# Side-chain changes in a minibinder against a DinB-like protein

The target is a DinB-like domain-containing protein from Thermaceae.

Target sequence: MQTPPQLAPFLRGEIEGVHWLVSVWLRNLEEVEETIQKWATGLTPEGFWWVPAPQANPIGGLVRHIGGSSYRLLLRGTGQEIPEALRIRPAEEMAPSGRAPEEVLAEFAQNFKQVREGLQALRDEDLMRTVQVGPHPVKAVYVLDHIAAHAQHHAGQVITTRKLWEAKNR

Starting binder sequence: SKELRITMTRDGDEYTVIQELNGKTKTDYFFADDKDGSSSDDDLGFDPDEYISTLTKNLFGENPTITETKDDDNRTVTVTK

Predicted complex (target, then binder):
């Protein structure tokens, strides 16, 4: 089955029935998800967990972190506590592991599903409420906007790391 | 008058922070920065002194009374005005 050419997410228009700013975020998350599909799939476990340099992170770690961080930020931006099951050190989350690439990608997809579903119903009052990030009172909209910015930041790292892996293995 | 009580318990690089204000409690969990320097974090960096000073300033402004008990892994701070 062939997929027809699709517009870039930012050209796909507003999502029906969704707050206009939430629609902007959801389009960004579509772009991130498509980036992961394009650049983080089709790798052997060796390539998926390859650490390109000291203090750099493997593709598998970045994918895991994008999903996990986005979900934790959704919970914070909606005034919810982070359950113990979602607590993880960022360095531990990003570190090489023995997990199969398809398992990590499925976890990412599940986390992004939760994030998209949690965002879809938000309205002006939800975005304007004050939530606490540590000792800081902040409007929820800033925390929720960070989901998109943070995910795109790390998605760019996935692209670069994939290109480095391919260059190494020419 | 109002009273803020902050209890921090450290286990390795993990902090459990309990904030009690006017009979209501909140519990938060933070990790100290990774020694290897993670380039990105979905949480703001956690500094116990900054947490206490920021929350105290936001709730009490100038010149509150602050009482603190601490050891290597535990801090209890009480703020009144």
């Amino acid at each position: 089955m062939q997929t027809p050419p699709q517009l870039a997410p930012f050209l796909r228009g507003e999502i029906e029935g969704v707050h206009w700013l939430v629609s902007v975020w959801l389009r960004n998350l579509e772009e991130v998800e498509e980036t992961i599909q394009k650049w983080a799939t089709g790798l052997t476990p060796e390539g998926f967990w390859w650490v390109p340099a000291p203090q750099a992170n493997p593709i598998g770690g970045l994918v895991r972190h994008i999903g996990g961080s986005s979900y934790r930020l959704l919970l914070r931006g909606t005034g919810q506590e982070i359950p113990e099951a979602l607590r993880i050190r960022p360095a531990e989350e990003m570190a090489p592991s023995g997990r199969a690439p398809e398992e990590v990608l499925a976890e990412f997809a599940q986390n992004f599903k939760q994030v998209r579903e949690g965002l879809q119903a938000l309205r002006d009052e939800d975005l304007m409420r004050t939530v606490q990030v540590g000792p800081h009172p902040v409007k929820a909209v800033y925390v929720l906007d960070h989901i998109a910015a943070h995910a795109q930041h790390h998605a760019g790292q996935v692209i670069t790391t994939r290109k480095l892996w391919e260059a190494k293995n020419r | 008058s109002k009273e803020l009580r902050i209890t921090m318990t450290r286990d390795g690089d993990e902090y459990t922070v309990i904030q009690e204000l006017n009979g209501k409690t909140k519990t938060d969990y933070f990790f100290a920065d990774d020694k290897d320097g993670s380039s990105s974090d979905d949480d703001l960096g956690f500094d116990p002194d900054e947490y206490i000073s920021t929350l105290t300033k936001n709730l009490f402004g100038e010149n509150p009374t602050i009482t603190e008990t601490k050891d290597d892994d535990n801090r209890t701070v009480t703020v009144t005005k």

All structures and outcomes here are computed predictions, and real binding may differ.

## The binder helix and the loops facing the target

The first design makes the change Tyr51Pro and ranks lower than the starting binder, which remains the reference. Tyr51, in the binder's helix, rests against Gly134 and Pro135 of a target loop, whereas the proline variant cannot be placed reliably on the target. Proline removes the aromatic ring and cannot donate a helical backbone hydrogen bond, so lost packing and a disturbed helix are both plausible causes.

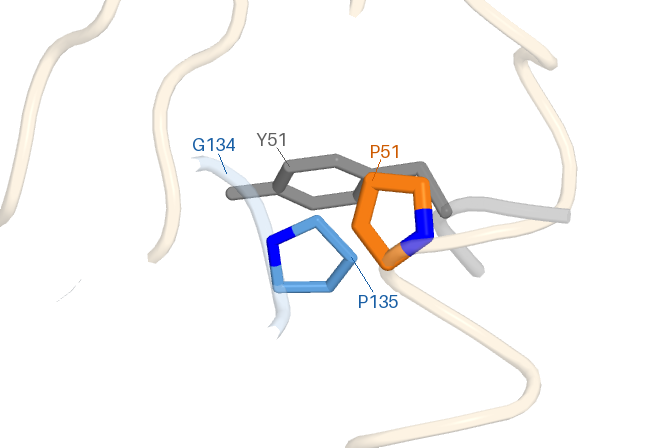
Tyr51Pro, laid onto the reference pose, with the old side chain in gray, the new one in orange and target Gly134 and Pro135 in blue. Here and below, any dashes link polar atoms that lie close in one sampled model; the discussion ignores those that don't recur across predictions.

The combination Asp13Asn/Asp42Pro/Leu55Ile is predicted to be harmful. In the reference, the binder's loop residue Asp13 forms a salt bridge with target Arg89, and Asp42 pairs with target Arg72, hydrogen bonds to Ser69 and lies against Leu73. Binder Leu55 only grazes target Pro135. The variant has no well-defined binding mode. Removing two carboxylates from an arginine-rich surface may be responsible, although the three changes cannot be judged separately.

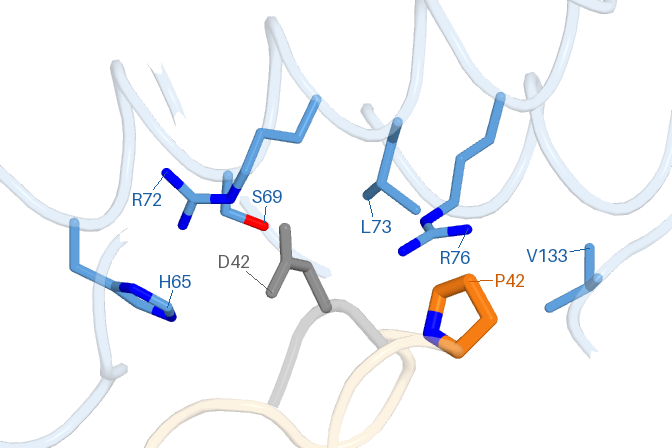
Asp42Pro, laid onto the reference pose, with target His65, Ser69, Arg72, Leu73, Arg76 and Val133.

Leu44Val leaves the ranking about level and is not kept. The leucine, in a binder loop, sits against target Val133, while the shorter valine only brushes Val133 and His136. The binder shifts, so that its Asp41 hydrogen bonds to target His154 and its Leu55 settles onto Pro135, while its Asp13 stops packing against Arg89. These gains and losses may roughly cancel.

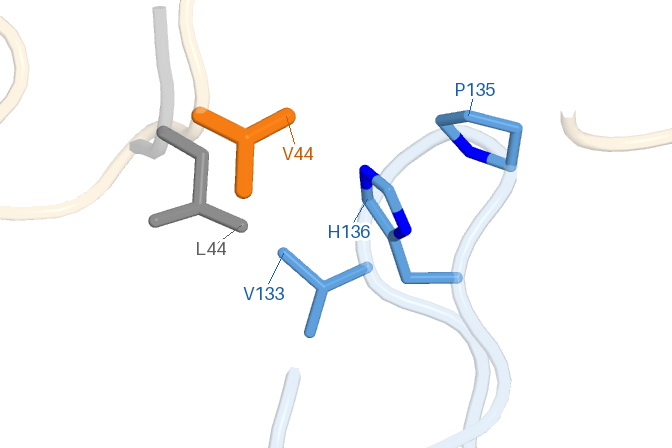
Leu44Val with target Val133, Pro135 and His136.

Phe31Met, in the binder's third strand, is predicted to be harmless, and the reference stands. The phenylalanine covers target Ile88 and Arg89, and the flexible methionine meets Pro90 instead. As the binder moves, its Asp13 loses the salt bridge to target Arg89 and its Phe30 leaves Gly134. In exchange, binder Glu14 and Thr16 engage Arg89, and the Thr27 backbone hydrogen bonds to target Arg87. This target loop appears to accept more than one arrangement of partners.

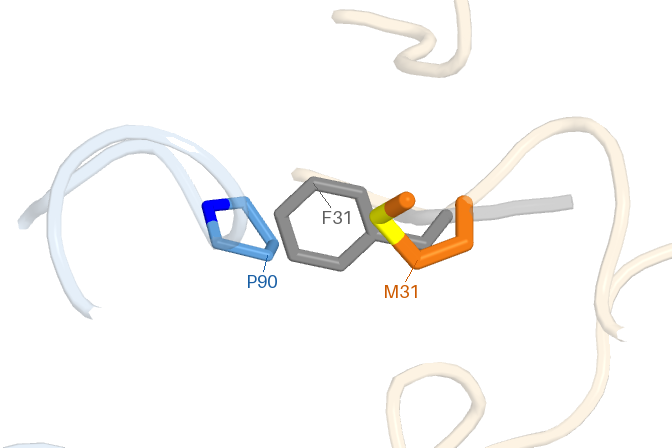
Phe31Met beside target Pro90, with the old binder laid onto the new pose.

With Leu55His, the modelled interface deteriorates. This helix leucine makes only glancing contact with target Pro135, yet histidine leaves the binder's placement uncertain. So light a contact does not explain the result. The leucine may also support the binder's own hydrophobic packing, which a polar ring would suit less well.

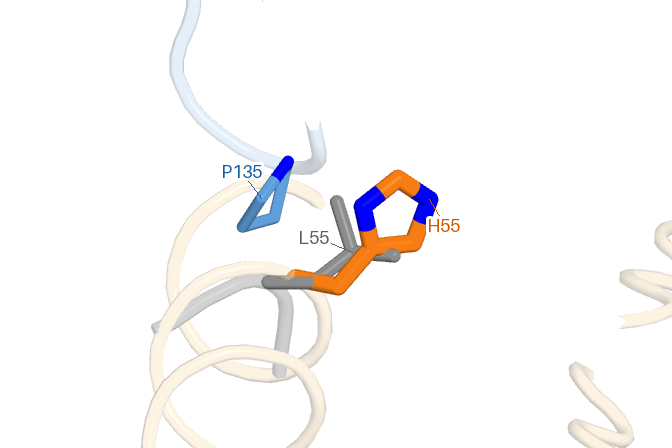
Leu55His near target Pro135.

The design carrying Tyr51Trp ranks lower. The tyrosine's packing against target Gly134 and Pro135 gives way to a complex with no dependable geometry. Tryptophan is aromatic, but it is bulkier and lacks the hydroxyl. Taken with the proline result, this suggests that the position depends on the particular fit of tyrosine.

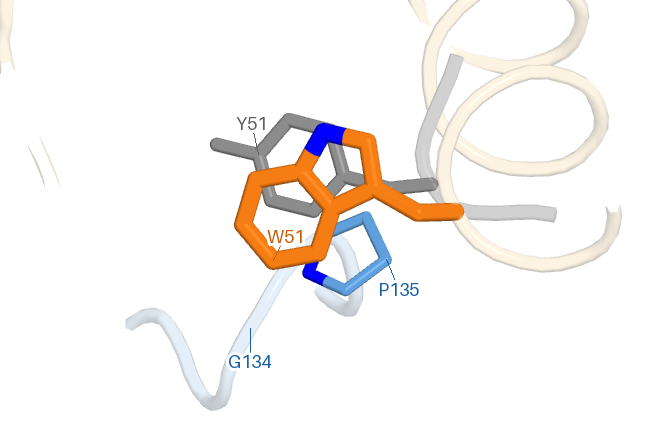
Tyr51Trp with target Gly134 and Pro135.

Asp13Tyr is predicted to be harmful. A large neutral ring replaces the carboxylate that pairs with target Arg89, and the prediction no longer settles on a clear position for the binder. Lost charge complementarity may contribute. However, the Phe31Met design gives up the same salt bridge without penalty, so that bond alone is an incomplete explanation.

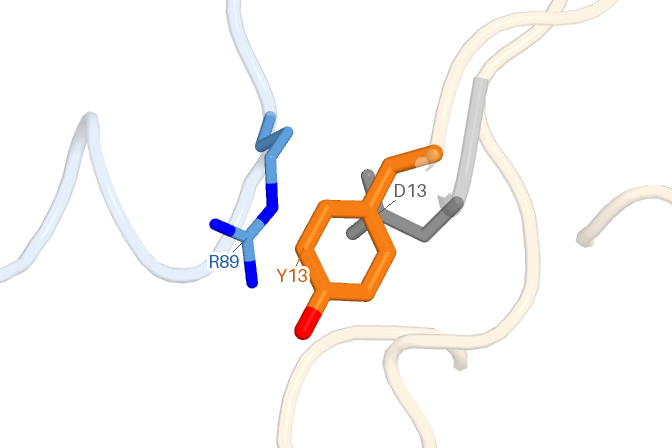
Asp13Tyr beside target Arg89.

## Around the target loop at Pro135

Thr54Phe ranks about the same as the reference and is not carried forward. The threonine, on the binder helix, touches target Pro135, and phenylalanine extends that contact to His136. There seems to be room for a large side chain here, but the added contact brings no evident benefit.

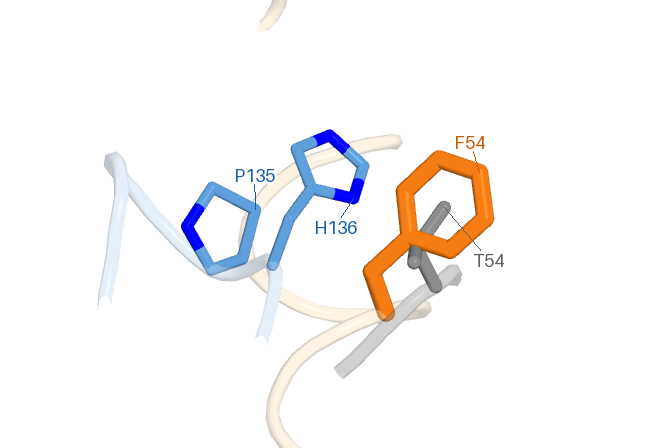
Thr54Phe with target Pro135 and His136.

With Phe46Tyr, the modelled interface improves greatly, and this design becomes the reference. The phenylalanine, in a binder loop, has no consistent contact with the target, whereas tyrosine lies along target Gly134, Pro135 and His136. The binder also repositions: its Thr27 forms backbone and side-chain hydrogen bonds with target Glu81, and its Asp28 forms a salt bridge with Arg76. Binder Asp13 and Phe30 lose their packing against Arg89 and Gly134, respectively.

The only chemical addition is a hydroxyl group. It probably makes the ring a better match for an exposed loop, where nonpolar surface lies beside backbone groups able to hydrogen bond. Part of the gain may also come from the new contacts along the binder's third strand.

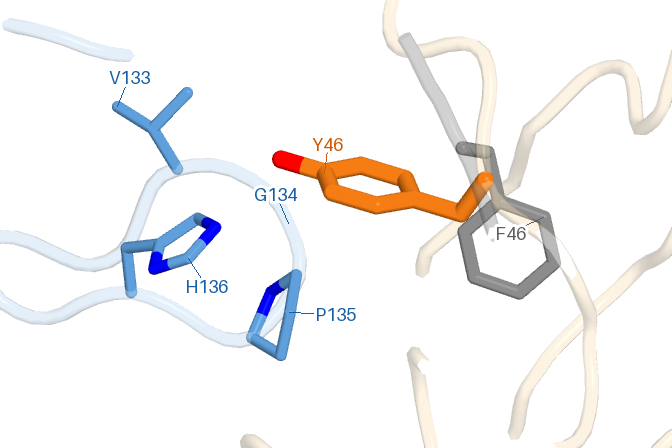
Phe46Tyr with target Val133, Gly134, Pro135 and His136.

Leu55Gln, made on the new reference, ranks lower and is dropped. The leucine now rests against target Pro135, and glutamine keeps that contact, but binder Asp42 loses its hydrogen bond and packing with target Ser69. As with histidine, a polar side chain fares worse than leucine here, perhaps because it alters how the helix sits on the rest of the binder.

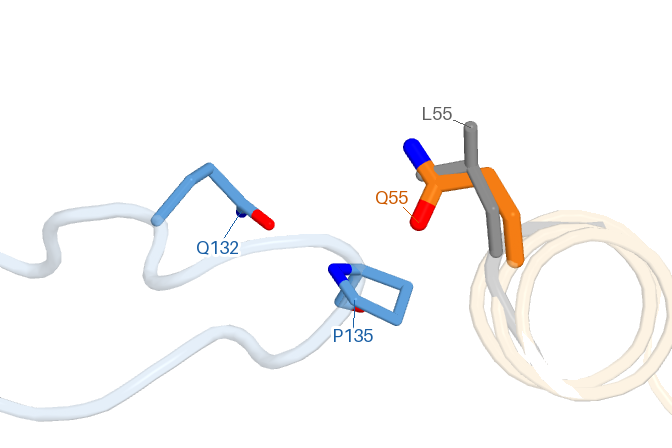
Leu55Gln with target Gln132 and Pro135.

## The binder's third strand and surrounding loops

Asp34Trp makes little difference to the ranking, and the aspartate is retained. This binder loop position trades a salt bridge with target Arg89 for packing against Pro90. Aromatic rings often stack well on proline, which may be enough to offset the lost charge pair.

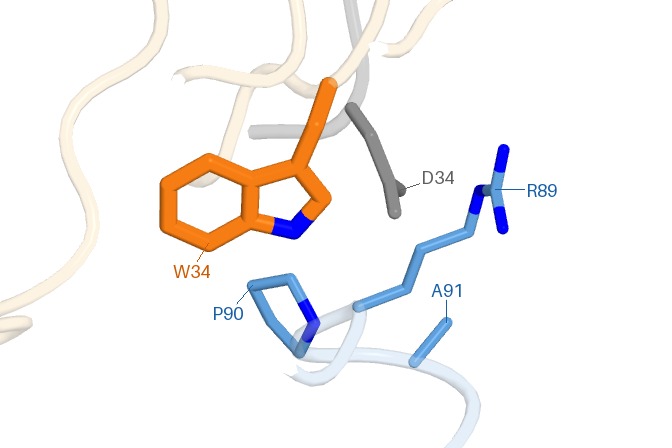
Asp34Trp with target Arg89, Pro90 and Ala91.

Lys26Arg is predicted to be helpful and joins Phe46Tyr in the reference. The lysine, on the third strand, scarcely reaches target Glu81 and Gln132. Arginine lies against Gln132 and hydrogen bonds to the backbone of target Gln132 and Gly134. Since the charge is unchanged, the likely advantage is the longer reach and multiple donors of the guanidinium group. Elsewhere, binder Glu14 and Thr16 engage target Arg87 and binder Asp43 pairs with Arg72, while the Thr27 side chain loses its bond to target Glu81.

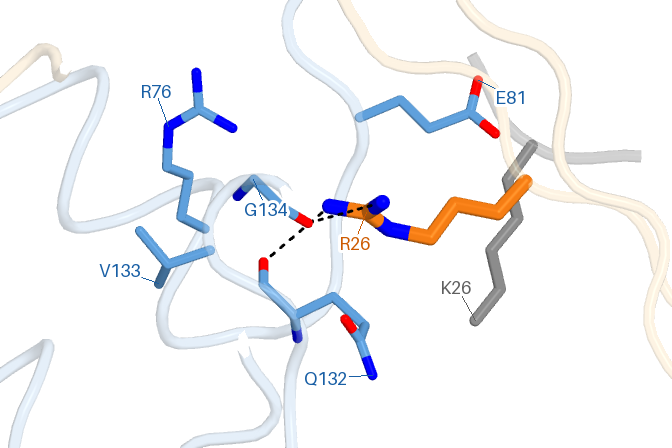
Lys26Arg with target Arg76, Glu81, Gln132, Val133 and Gly134.

Tyr29Phe/Asp43Glu/Asn58Tyr ranks higher, and all three changes pass into the reference. On the third strand, Phe29 preserves the tyrosine's packing against target Ile82 and Arg87, so that contact does not need the hydroxyl. In the loop, Asp43 pairs with target Arg72 and touches Pro90, but sits near the like-charged Glu93. The longer Glu43 lies against target Leu73 instead.

On the helix, Tyr58 keeps the asparagine's contact with target Pro137 but gives up its hydrogen bond to the Pro135 backbone. Binder Gln19 and Asp41 also gain hydrogen bonds to target Gln132 and His150, respectively. Reduced charge repulsion and an aromatic ring against proline could both help, but no single change can be credited.

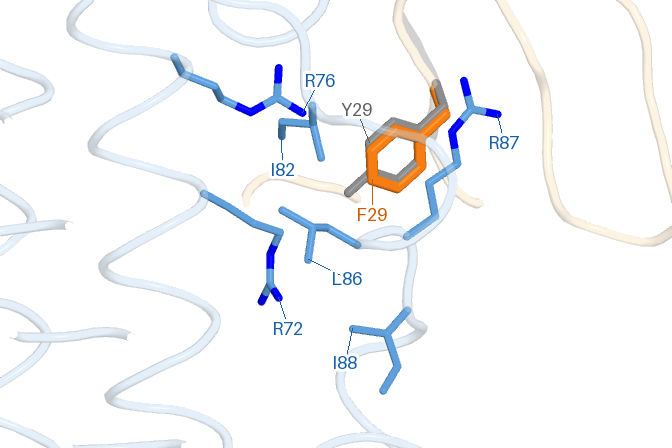
Tyr29Phe with target Arg72, Arg76, Ile82, Leu86, Arg87 and Ile88.

Ser40Asp is predicted to be harmless, and the reference is unchanged. This loop serine hydrogen bonds to target His150 in the starting complex but has no stable partner in the current one. Aspartate just skims target Met94, His154 and Gln157, and binder Asp41 gains a hydrogen bond to target His65. These additions seem too marginal to matter.

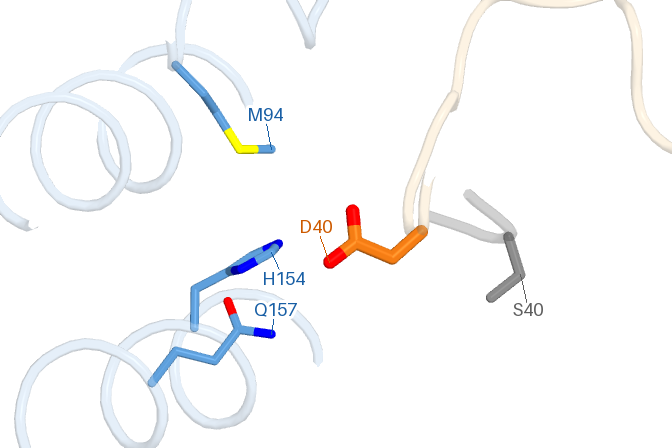
Ser40Asp with target Met94, His154 and Gln157, with the old binder laid onto the new pose.

With Lys35Asp/Asn63Asp/Asp72Gly, the modelled interface deteriorates, and the changes are discarded. None of these binder loop positions holds a lasting contact with the target before or after, and binder Asp41 again gains a hydrogen bond to target His65. The contacts therefore do not account for the decline. An indirect effect of charge or loop flexibility is possible.

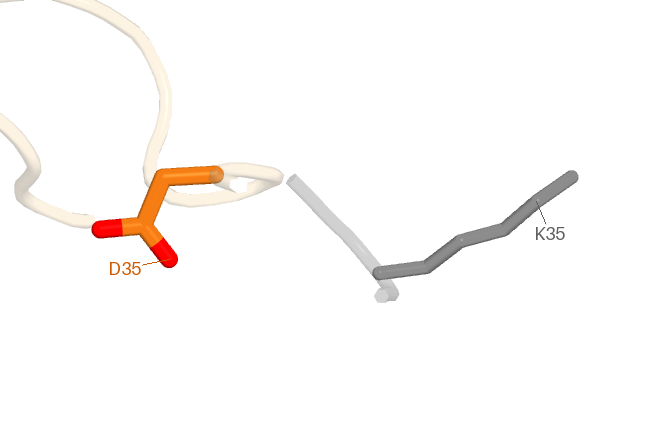
Lys35Asp, with the old binder laid onto the new pose and no target residue near enough to be drawn.

## The interface as a whole

The best design carries Lys26Arg/Tyr29Phe/Asp43Glu/Phe46Tyr/Asn58Tyr. It ranks far higher than the starting binder, and its interface is predicted with confidence.

Final binder sequence: SKELRITMTRDGDEYTVIQELNGKTRTDFFFADDKDGSSSDDELGYDPDEYISTLTKYLFGENPTITETKDDDNRTVTVTK

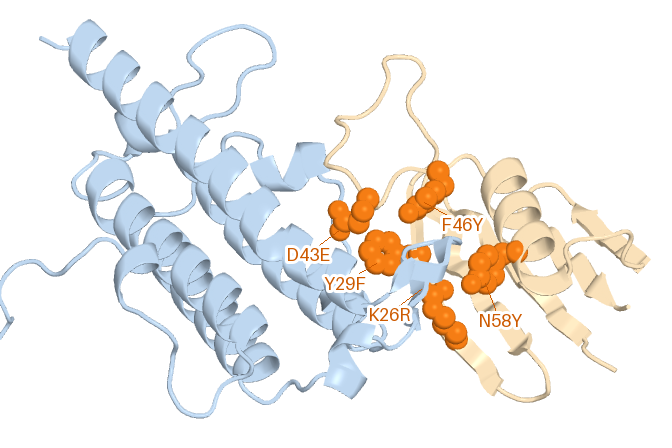
The final complex, with the target in pale blue, the binder in pale orange and the side chains that differ from the start as orange spheres.

The predictions favor a binder that surrounds the target's Gly134 to Pro137 segment with aromatic and other largely nonpolar side chains. Tyrosine at binder position 46 gives the largest gain, and in the final complex it both covers this segment and hydrogen bonds to the backbone of target Val133. Binder Tyr51, Thr54, Leu55 and Tyr58 complete the patch, and arginine at position 26 reaches the target backbone at Gln132 better than lysine does.

On the target's arginine-rich surface, the predictions favor acidic partners: binder Asp13 for Arg89, Glu14 for Arg87 and Asp28 for Arg76. Beside them, binder Phe29 and Phe31 cover target Ile82 and the loop from Arg87 to Pro90, while binder Asp41 hydrogen bonds to target His150 and His154.

Binder positions 31, 34, 40, 44 and 54 each tolerate the one alternative tried, without gain. The predictions argue against proline or tryptophan at position 51, polar histidine or glutamine at 55 and tyrosine at 13. They also disfavor Asp13Asn/Asp42Pro/Leu55Ile and Lys35Asp/Asn63Asp/Asp72Gly as combinations, the second suggesting that even loops with no steady hold on the target need care.